The surface this binder covered is built around a short loop of cysteine, alanine and glycine that runs into a helix. Acidic side chains lie to one side, with prolines and a methionine to the other. It belongs to a rhodanese-like domain-containing protein from Verrucomicrobiae.

The target sequence: MWKMKYIIMIAAALILAGCPSNATTDSDVSSSSESDLTGKSSPPKHTKDALELIKKRIAKNEAILIDVREKDEWEDGHLQSATFLPLSILEEGPSNEAFIESVTKNLPKDKIIYCHCAAGGRVMPASAILHKLGYDIRPLKAGYKDLLKAGFNKASK

The starting minibinder, 67 residues long: DKIYIFFKKYKEYYRYMKDILYYIIFEIYYNNNLSPSKYKRYKKRYRKIFRKIMRRIFIFLFFLFFD

The predicted pose of the binder on its target:
Amino acid sequence: MWKMKYIIMIAAALILAGCPSNATTDSDVSSSSESDLTGKSSPPKHTKDALELIKKRIAKNEAILIDVREKDEWEDGHLQSATFLPLSILEEGPSNEAFIESVTKNLPKDKIIYCHCAAGGRVMPASAILHKLGYDIRPLKAGYKDLLKAGFNKASK
Amino acid sequence: DKIYIFFKKYKEYYRYMKDILYYIIFEIYYNNNLSPSKYKRYKKRYRKIFRKIMRRIFIFLFFLFFD
């Protein structure tokens, strides 16, 4: 019984992690849910903005990119164009001192805010938090390694 | 060193599996209109279960790679 559950969890995890459609490809995820980025009660879905458009907007200072991974992941390697804003700080809530310093005082409301994590999962709760606060937050399906492959530069640290 | 490479690959796997967990928990929260307090409890419980499962996977993969 325990072995069966263990094997099932491994198989389910491998299937989800090994998606053949590539994390950067849009595929047809949009057909399942039609919630859009209107700023209503619905949190944003993974953005359909092309990675090349995202790079152009960042270069023109029309958008910023945040990395919602945790400190150990950031220290192992991060994008040069990304700002560190871990999900753990976002989950502390708007009354928390670290949240105020990182979000309230530092995130622009007049720019597009793209966010990424390792594989496009953690950006969903992260974007829900910031969307509720009125930010134009757009979560990426593409994770850190996908963004490196797409030509985002690694920080030299 | 085989041990260093194993830990590095396992750490990367762990981080990707954590992303999948957060996606699943968020989908449950959103699709069921859970209260913020229920979401917090679900997240805490599922993270605890996740850590237990990942430890068992670590042991399994370790013996598989070094037997």
């Amino acid at each position: 019984m325990w072995k069966m559950k263990y094997i099932i969890m491994i198989a389910a995890a491998l299937i989800l992690a090994g998606c053949p459609s590539n994390a950067t490809t849009d595929s047809d995820v949009s057909s399942s849910s039609e919630s859009d980025l209107t700023g209503k009660s619905s949190p944003p879905k993974h953005t359909k903005d092309a990675l090349e458009l995202i790079k152009k907007r960042i270069a023109k200072n029309e958008a910023i990119l945040i990395d919602v991974r945790e400190k150990d992941e950031w220290e192992d390697g991060h994008l040069q164009s990304a700002t560190f804003l871990p999900l753990s700080i976002l989950e502390e809530g708007p009354s928390n001192e670290a949240f105020i310093e990182s979000v309230t005082k530092n995130l622009p409301k007049d720019k597009i805010i793209y966010c990424h994590c390792a594989a496009g999962g953690r950006v969903m709760p992260a974007s829900a938090i910031l969307h509720k606060l009125g930010y134009d937050i757009r979560p990426l399906k593409a994770g850190y390694k996908d963004l490196l492959k797409a030509g985002f530069n690694k920080a030299s640290k | 060193d085989k041990i260093y490479i194993f830990f590095k690959k396992y750490k990367e796997y762990y981080r990707y599996m954590k992303d999948i967990l957060y996606y699943i928990i968020f989908e449950i929260y959103y699709n069921n209109n859970l209260s913020p307090s229920k979401y917090k409890r679900y997240k805490k419980r599922y993270r605890k279960i996740f850590r237990k499962i990942m430890r068992r996977i670590f042991i399994f993969l370790f013996f598989l790679f070094f037997d």

Every structure and binding effect described here, however plausible, is a computed prediction and was never measured.

The binder's first helix made most of the initial contacts. Its Lys11, Glu12 and Arg15 paired with charged target residues, Asp19 sat against the loop at target residues 117 to 120, and Tyr22, Tyr23, Phe26 and Tyr30 laid their rings along the neighbouring surface. Each new design added swaps to the parent, meaning the best sequence up to that point.

For Y22M, the affinity prediction was a decline from the parent. The tyrosine, on the binder's first helix, had rested against target Leu87 and Arg122, whereas methionine reached only Arg122. The binder shifted, and its Phe60 left target Tyr6. A broad ring may span this site better than a slender, flexible chain, so Tyr22 stayed.

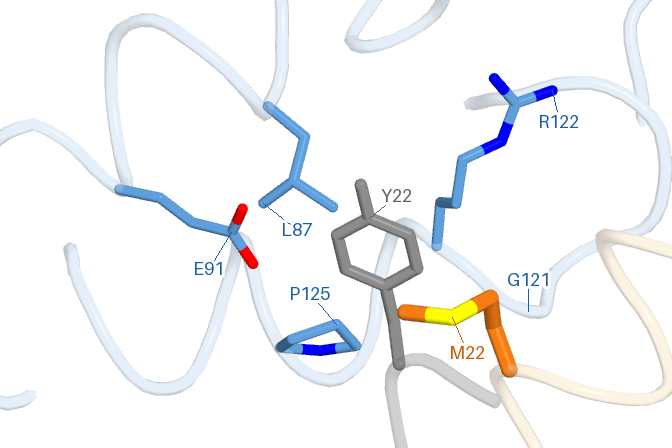
Y22M near target Leu87 and Arg122, with the old side chain in gray, the new one in orange and target residues in blue. Dashes in these pictures mark polar contacts in a single prediction; the text goes by what most predictions agree on, which may be fewer bonds.

Putting E12D/Y30R into the first helix raised the predicted affinity. The shorter acid at position 12 kept the salt bridge to target Lys145. Tyr30 had hydrogen-bonded to target Ser42 and touched Pro43, while arginine lay along Pro43 and Lys45, despite sharing the lysine's charge. In the shifted pose, binder Asp19 gained a hydrogen bond to the backbone of target Ala118. Neither swap can be credited separately, and both went into the new parent.

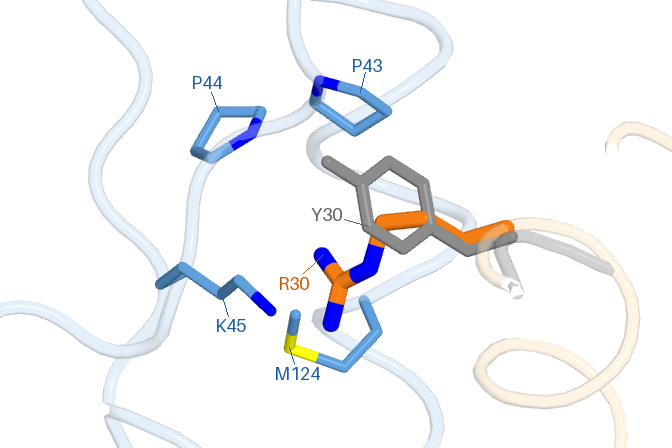
Y30R beside target Pro43, Pro44 and Lys45, with the old binder laid onto the new pose.

Once K18Y/D19Y was in the sequence, expected affinity was far lower, and the binder could not be placed reliably on the target. Lys18 had sat near a like charge, target Arg122. Asp19 had formed a salt bridge with that arginine and hydrogen bonds to the target backbone from Ala118 to Gly121. A small carboxylate suits a loop lined with backbone NH groups, so replacing it with a bulky ring is the likelier cause, though the swaps were not separated. Both were dropped.

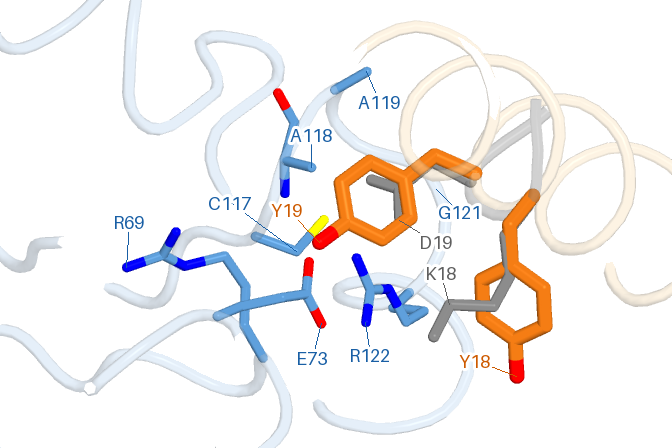
K18Y/D19Y near target Cys117, Ala118, Ala119 and Arg122, with the variant laid onto the parent's pose.

Modelled binding by the Y22Q/Y39W variant trailed the parent's by a wide margin, again without a trustworthy pose. Binder Tyr22 had covered target Leu87 and Arg122, while Tyr39, on the second helix, only grazed target Pro125. Losing the ring at 22 would fit the methionine result, but the larger tryptophan could also have been responsible. Neither was kept.

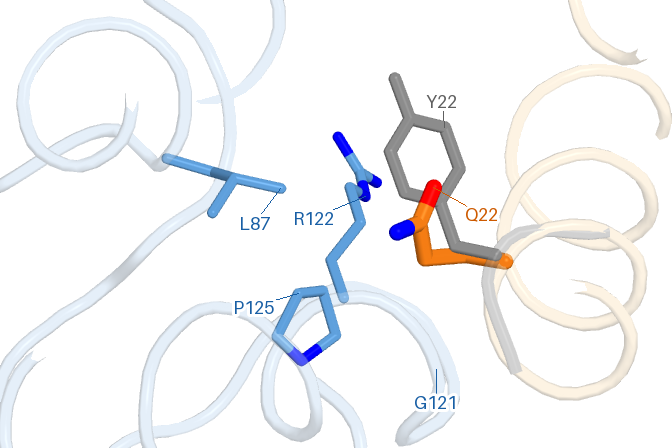
Y22Q near target Leu87, Gly121, Arg122 and Pro125, with the variant laid onto the parent's pose.

The prediction for R47L was an improvement in affinity. Neither arginine nor leucine at this second-helix position held a lasting contact with the target. The pose moved, however, bringing binder Tyr22 against target Gly121 and letting binder Arg30 hydrogen-bond to the backbone of target Pro44. Leucine may have acted indirectly, by changing how the binder's helices settled. It was carried forward.

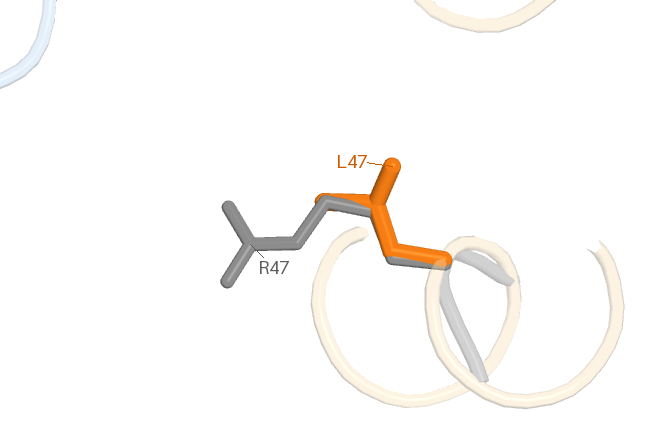
R47L with the old binder laid onto the new pose and no target residue close enough to draw.

With Y39I/L64Y in the second helix, computed affinity fell sharply. Isoleucine gave up Tyr39's faint touch on target Pro125, and position 64 had no steady partner before or after. The binder shifted and its Tyr22 lost target Gly121, but these small changes hardly explain so large a drop. Tyr39 had now been replaced in two poor designs, though never alone. The parent stood.

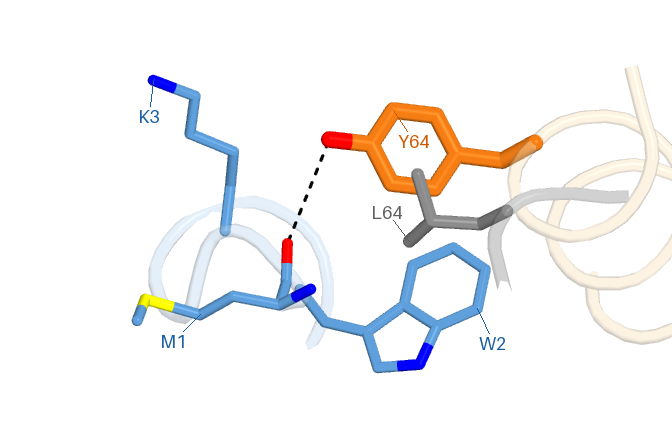
L64Y near target Met1, Trp2 and Lys3.

After F60I, expected affinity was essentially unchanged. The phenylalanine, near the end of the binder's second helix, had only brushed target Lys3, and isoleucine made no regular contact in the shifted pose. There was apparently little to lose here, and the swap was not adopted.

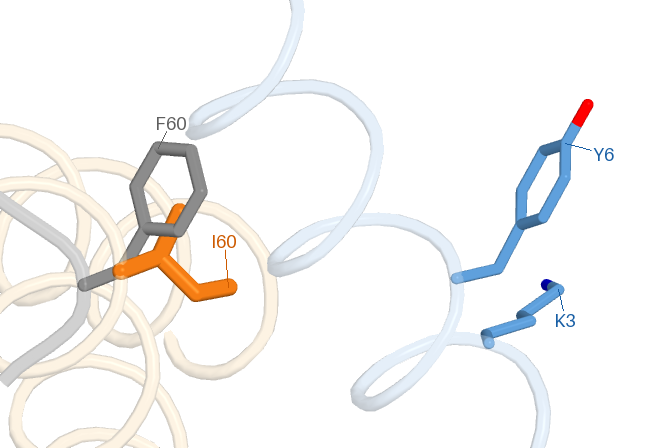
F60I near target Lys3 and Tyr6.

Predicted binding by the R15Y variant surpassed the parent's. On the first helix, Arg15 had formed salt bridges with target Asp72 and Asp76 and leaned on Glu73. Tyrosine hydrogen-bonded to Asp72 and lay against both Asp72 and Glu73, while binder Lys11 picked up a salt bridge to Asp72. Binder Lys18 no longer crowded target Arg122, although Asp19 lost its hydrogen bond to target Gly121.

Giving up salt bridges beside an acidic patch might look costly, but exposed ion pairs compete with water. The ring plausibly offered more surface to bury while the lysine supplied the charge. This design became the parent.

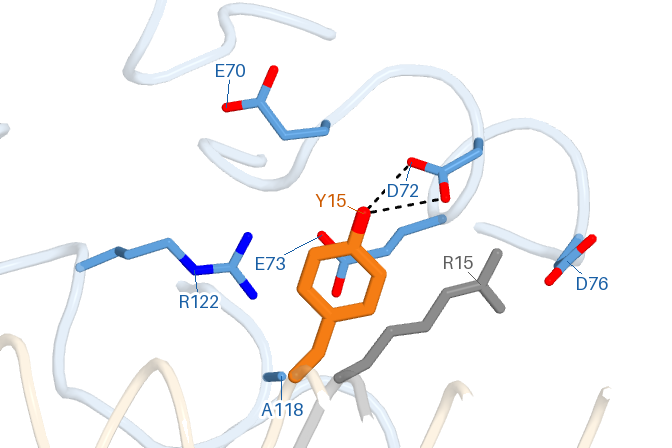
R15Y beside target Asp72, Glu73 and Asp76.

For Y16E, the affinity forecast showed no real departure from the parent. Glutamate kept this first-helix position's contact with target Ala119 and added a salt bridge to Lys145. As the pose shifted, binder Tyr42 met target Pro20, but binder Asp19 lost its hydrogen bond to the backbone of target Gly120. Gains and losses may have cancelled, and Tyr16 remained.

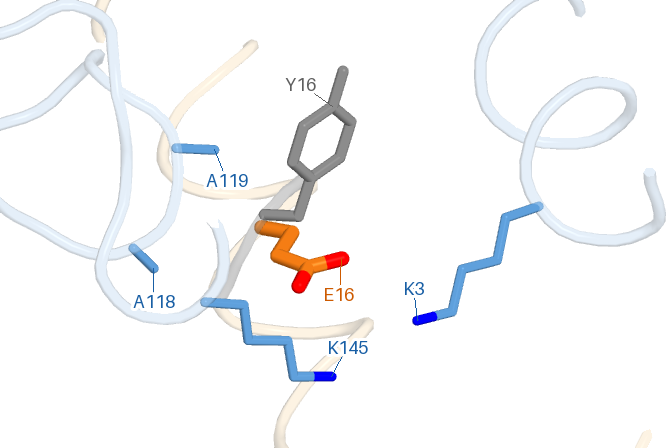
Y16E near target Ala119 and Lys145.

When I25V went into the first helix, predicted affinity held. Neither side chain engaged the target consistently, so trimming one carbon cost no contact, even though the pose moved. The parent kept its isoleucine.

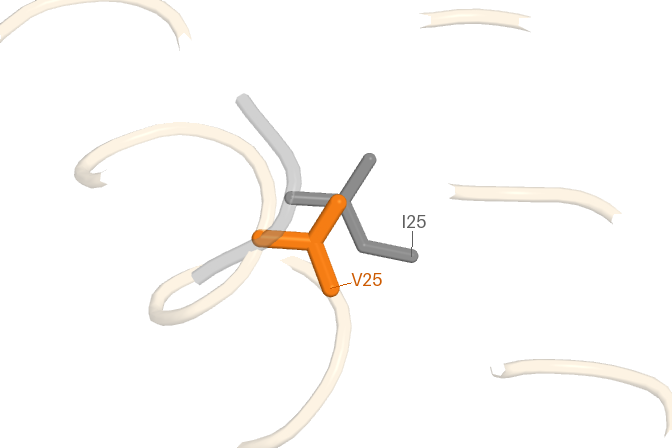
I25V, with no target residue close enough to draw.

With Y13F in place, affinity was expected to stay about the same. This first-helix ring had no stable target partner with or without its hydroxyl, which probably explains the indifference. The swap was left out.

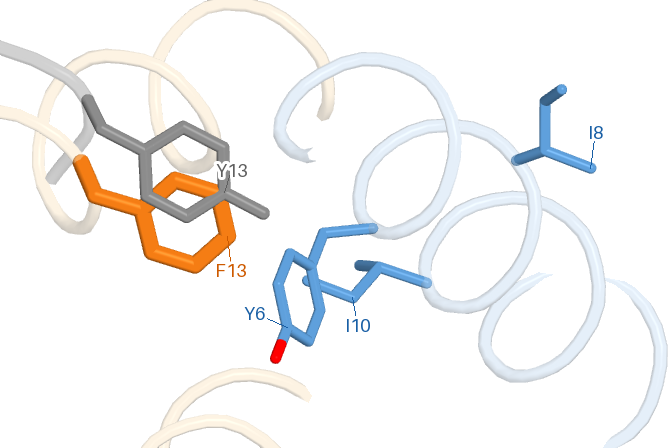
Y13F near target Tyr6, Ile8 and Ile10.

Modelled binding by the Y46W variant resembled the parent's. Tyr46, on the binder's second helix, had touched target Gly18 and hydrogen-bonded to its backbone. Tryptophan lost that bond but, in a shifted pose, spread over target Leu14, Ile15 and Gly18. More hydrophobic contact in exchange for a hydrogen bond seems to have been an even trade, and it was not taken up.

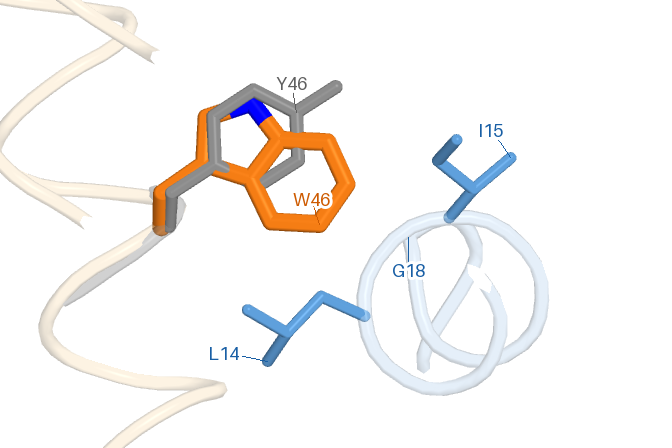
Y46W beside target Leu14, Ile15 and Gly18, with the old binder laid onto the new pose.

The affinity prediction for Y23S was a step down. Tyr23, on the first helix, had nestled against target His46 and Met124. Serine reached neither and only skimmed target Gly120 and Gly121. The binder moved, and its Arg30 lost a hydrogen bond to the backbone of target Pro43. Such a small side chain probably left the site underfilled, and it was rejected.

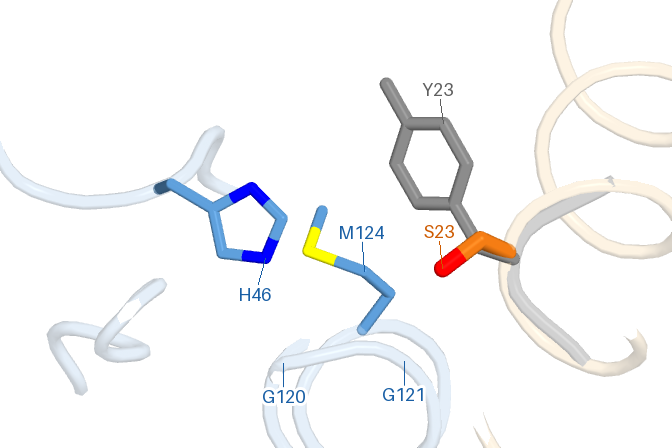
Y23S among target His46, Gly120, Gly121 and Met124.

Putting Y23Q into the binder lowered the computed affinity. Glutamine hydrogen-bonded to target Lys141 but did not replace the ring's contacts with His46 and Met124. Binder Asp19 traded a backbone hydrogen bond at target Arg122 for one at Gly121, while binder Tyr22 lost target Gly121 and binder Arg30 lost its bond to target Pro43. A longer polar chain was apparently no substitute for the ring either, so Tyr23 stayed.

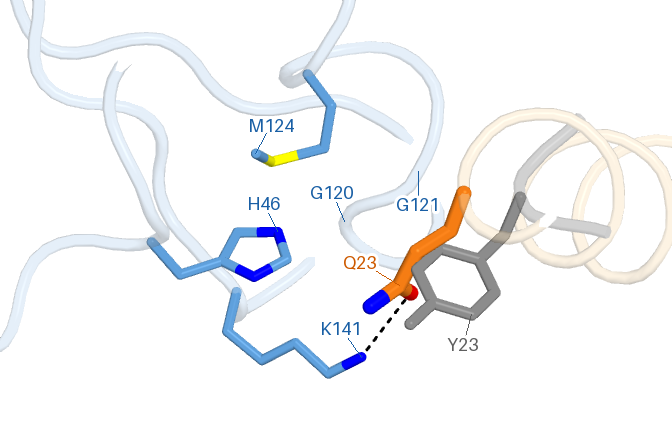
Y23Q near target His46, Met124 and Lys141.

Once Y23Q/F26W was in the first helix, expected affinity was lower than the parent's. Glutamine made only glancing contact with target His46, Gly120 and Gly121, while tryptophan covered the same residues as Phe26: target Pro43, Met124, Pro125 and Ala128. The pose shifted, breaking the links from binder Lys11, Arg30 and Tyr46 to target Asp72, Pro44 and Gly18, respectively. Y23Q had already fared worse alone, so all that can be said of tryptophan is that it did not rescue the design. Both were discarded.

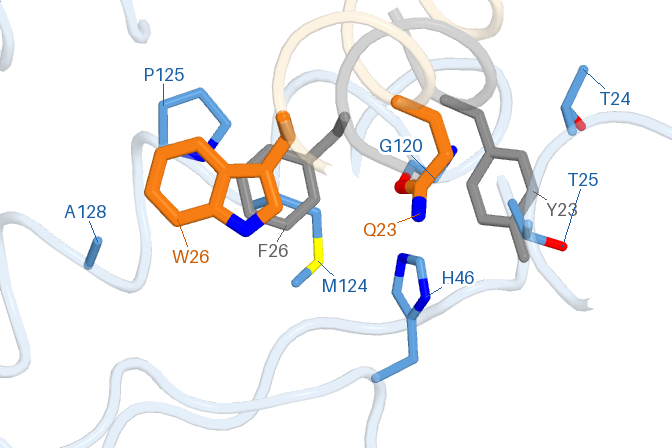
Y23Q/F26W near target His46, Met124, Pro125 and Ala128.

Predicted binding by the I53V variant was on a par with the parent's. Ile53, on the second helix, had rested on target Leu14, and the shorter valine lost that contact as the pose moved. It was probably a minor contributor, and the parent was unchanged.

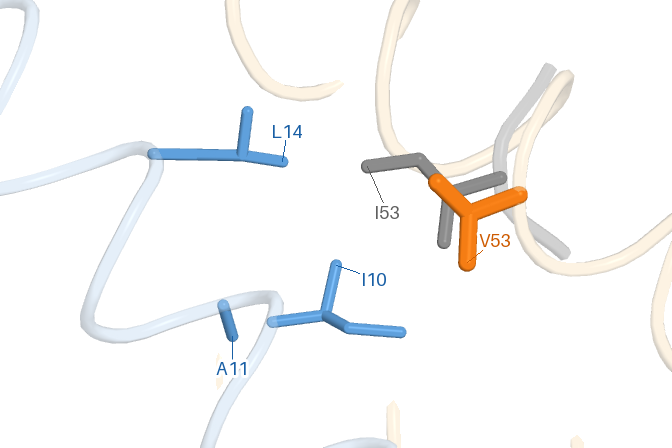
I53V near target Ile10, Ala11 and Leu14.

For K9E/Y13F, predicted affinity stayed level with the parent's. Neither first-helix position had held a steady contact before. In the new pose, glutamate grazed target Met4 and phenylalanine met target Ile8, while binder Tyr46 left target Gly18. Since Y13F alone had been neutral too, the charge reversal seems to have mattered little. Neither swap was retained.

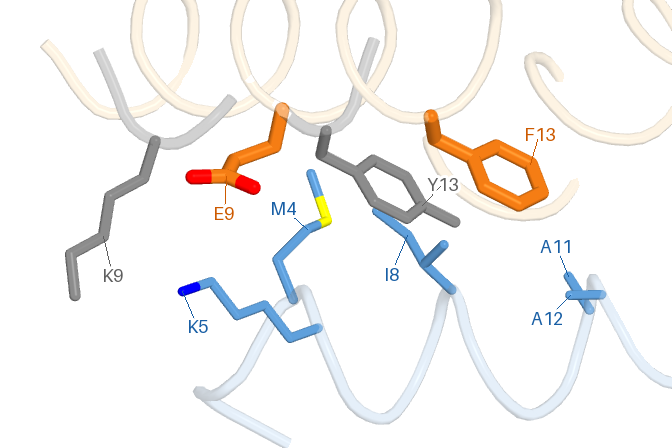
K9E/Y13F near target Met4, Lys5 and Ile8.

Introducing I28T left the modelled affinity about where it was. Ile28, on the first helix, had touched target Cys19, whereas the smaller, more polar threonine found no lasting partner. Binder Tyr42 gained a contact with target Ala23. This edge of the interface appeared tolerant, and the swap was not kept.

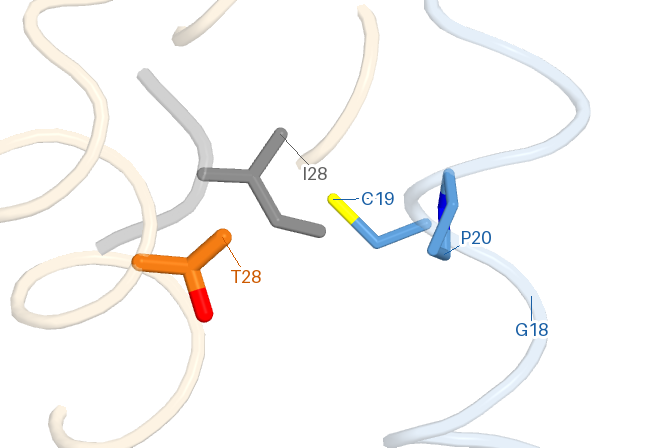
I28T near target Gly18, Cys19 and Pro20.

With Y23F in the sequence, expected affinity was much the same. Phenylalanine sat against target His46 and Met124 just as tyrosine had. The pose shifted, with binder Tyr46 gaining target Pro20 and binder Ile53 losing target Leu14. Set beside serine and glutamine, this suggests that the ring mattered at position 23 and the hydroxyl was dispensable. The parent kept tyrosine.

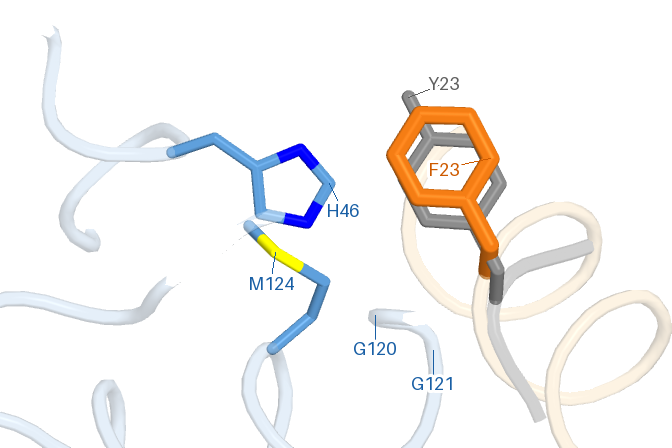
Y23F beside target His46 and Met124.

The best design overall carried E12D/R15Y/Y30R/R47L. It was predicted to bind far better than the starting sequence, with a confidently modelled interface.

Its sequence: DKIYIFFKKYKDYYYYMKDILYYIIFEIYRNNNLSPSKYKRYKKRYLKIFRKIMRRIFIFLFFLFFD

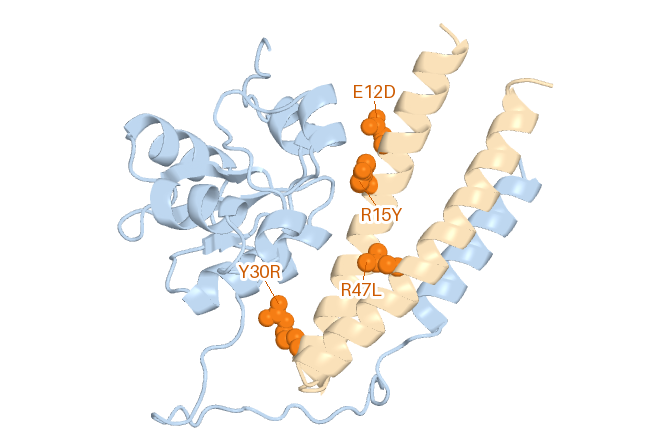
The final complex, with the target in pale blue, the binder in pale orange and the side chains that differ from the start as orange spheres.

For this target, the predictions favor a helix that presents a small acid followed by a row of aromatic rings. Binder Asp19 appears to be the anchor, hydrogen-bonding to the backbone around target Ala118 to Gly120 and pairing with Arg122, although it was only changed together with its neighbour. Binder position 22 did best with tyrosine against target Leu87 and Arg122, and position 23 needed a ring, either tyrosine or phenylalanine, against target His46 and Met124. Binder Phe26 covered target Pro43, Met124, Pro125 and Ala128, but was never tested alone.

At the target's acidic patch, the predictions favor tyrosine at binder position 15, with Lys11 pairing with target Asp72 and Asp76. They also favor the combination of binder Asp12, facing target Lys145, and Arg30, which ended up bonded to the backbone of target Pro43 and Pro44. Leucine was preferred to arginine at binder position 47, even without a direct contact.

The swaps to avoid, by these predictions, are those that remove the rings at binder positions 22 and 23 or put bulky rings at 18 and 19 together, and replacing Tyr39 deserves caution. Adding or removing contacts with the target's N-terminal stretch through binder positions 13, 28, 46, 53 and 60 made little difference to predicted binding.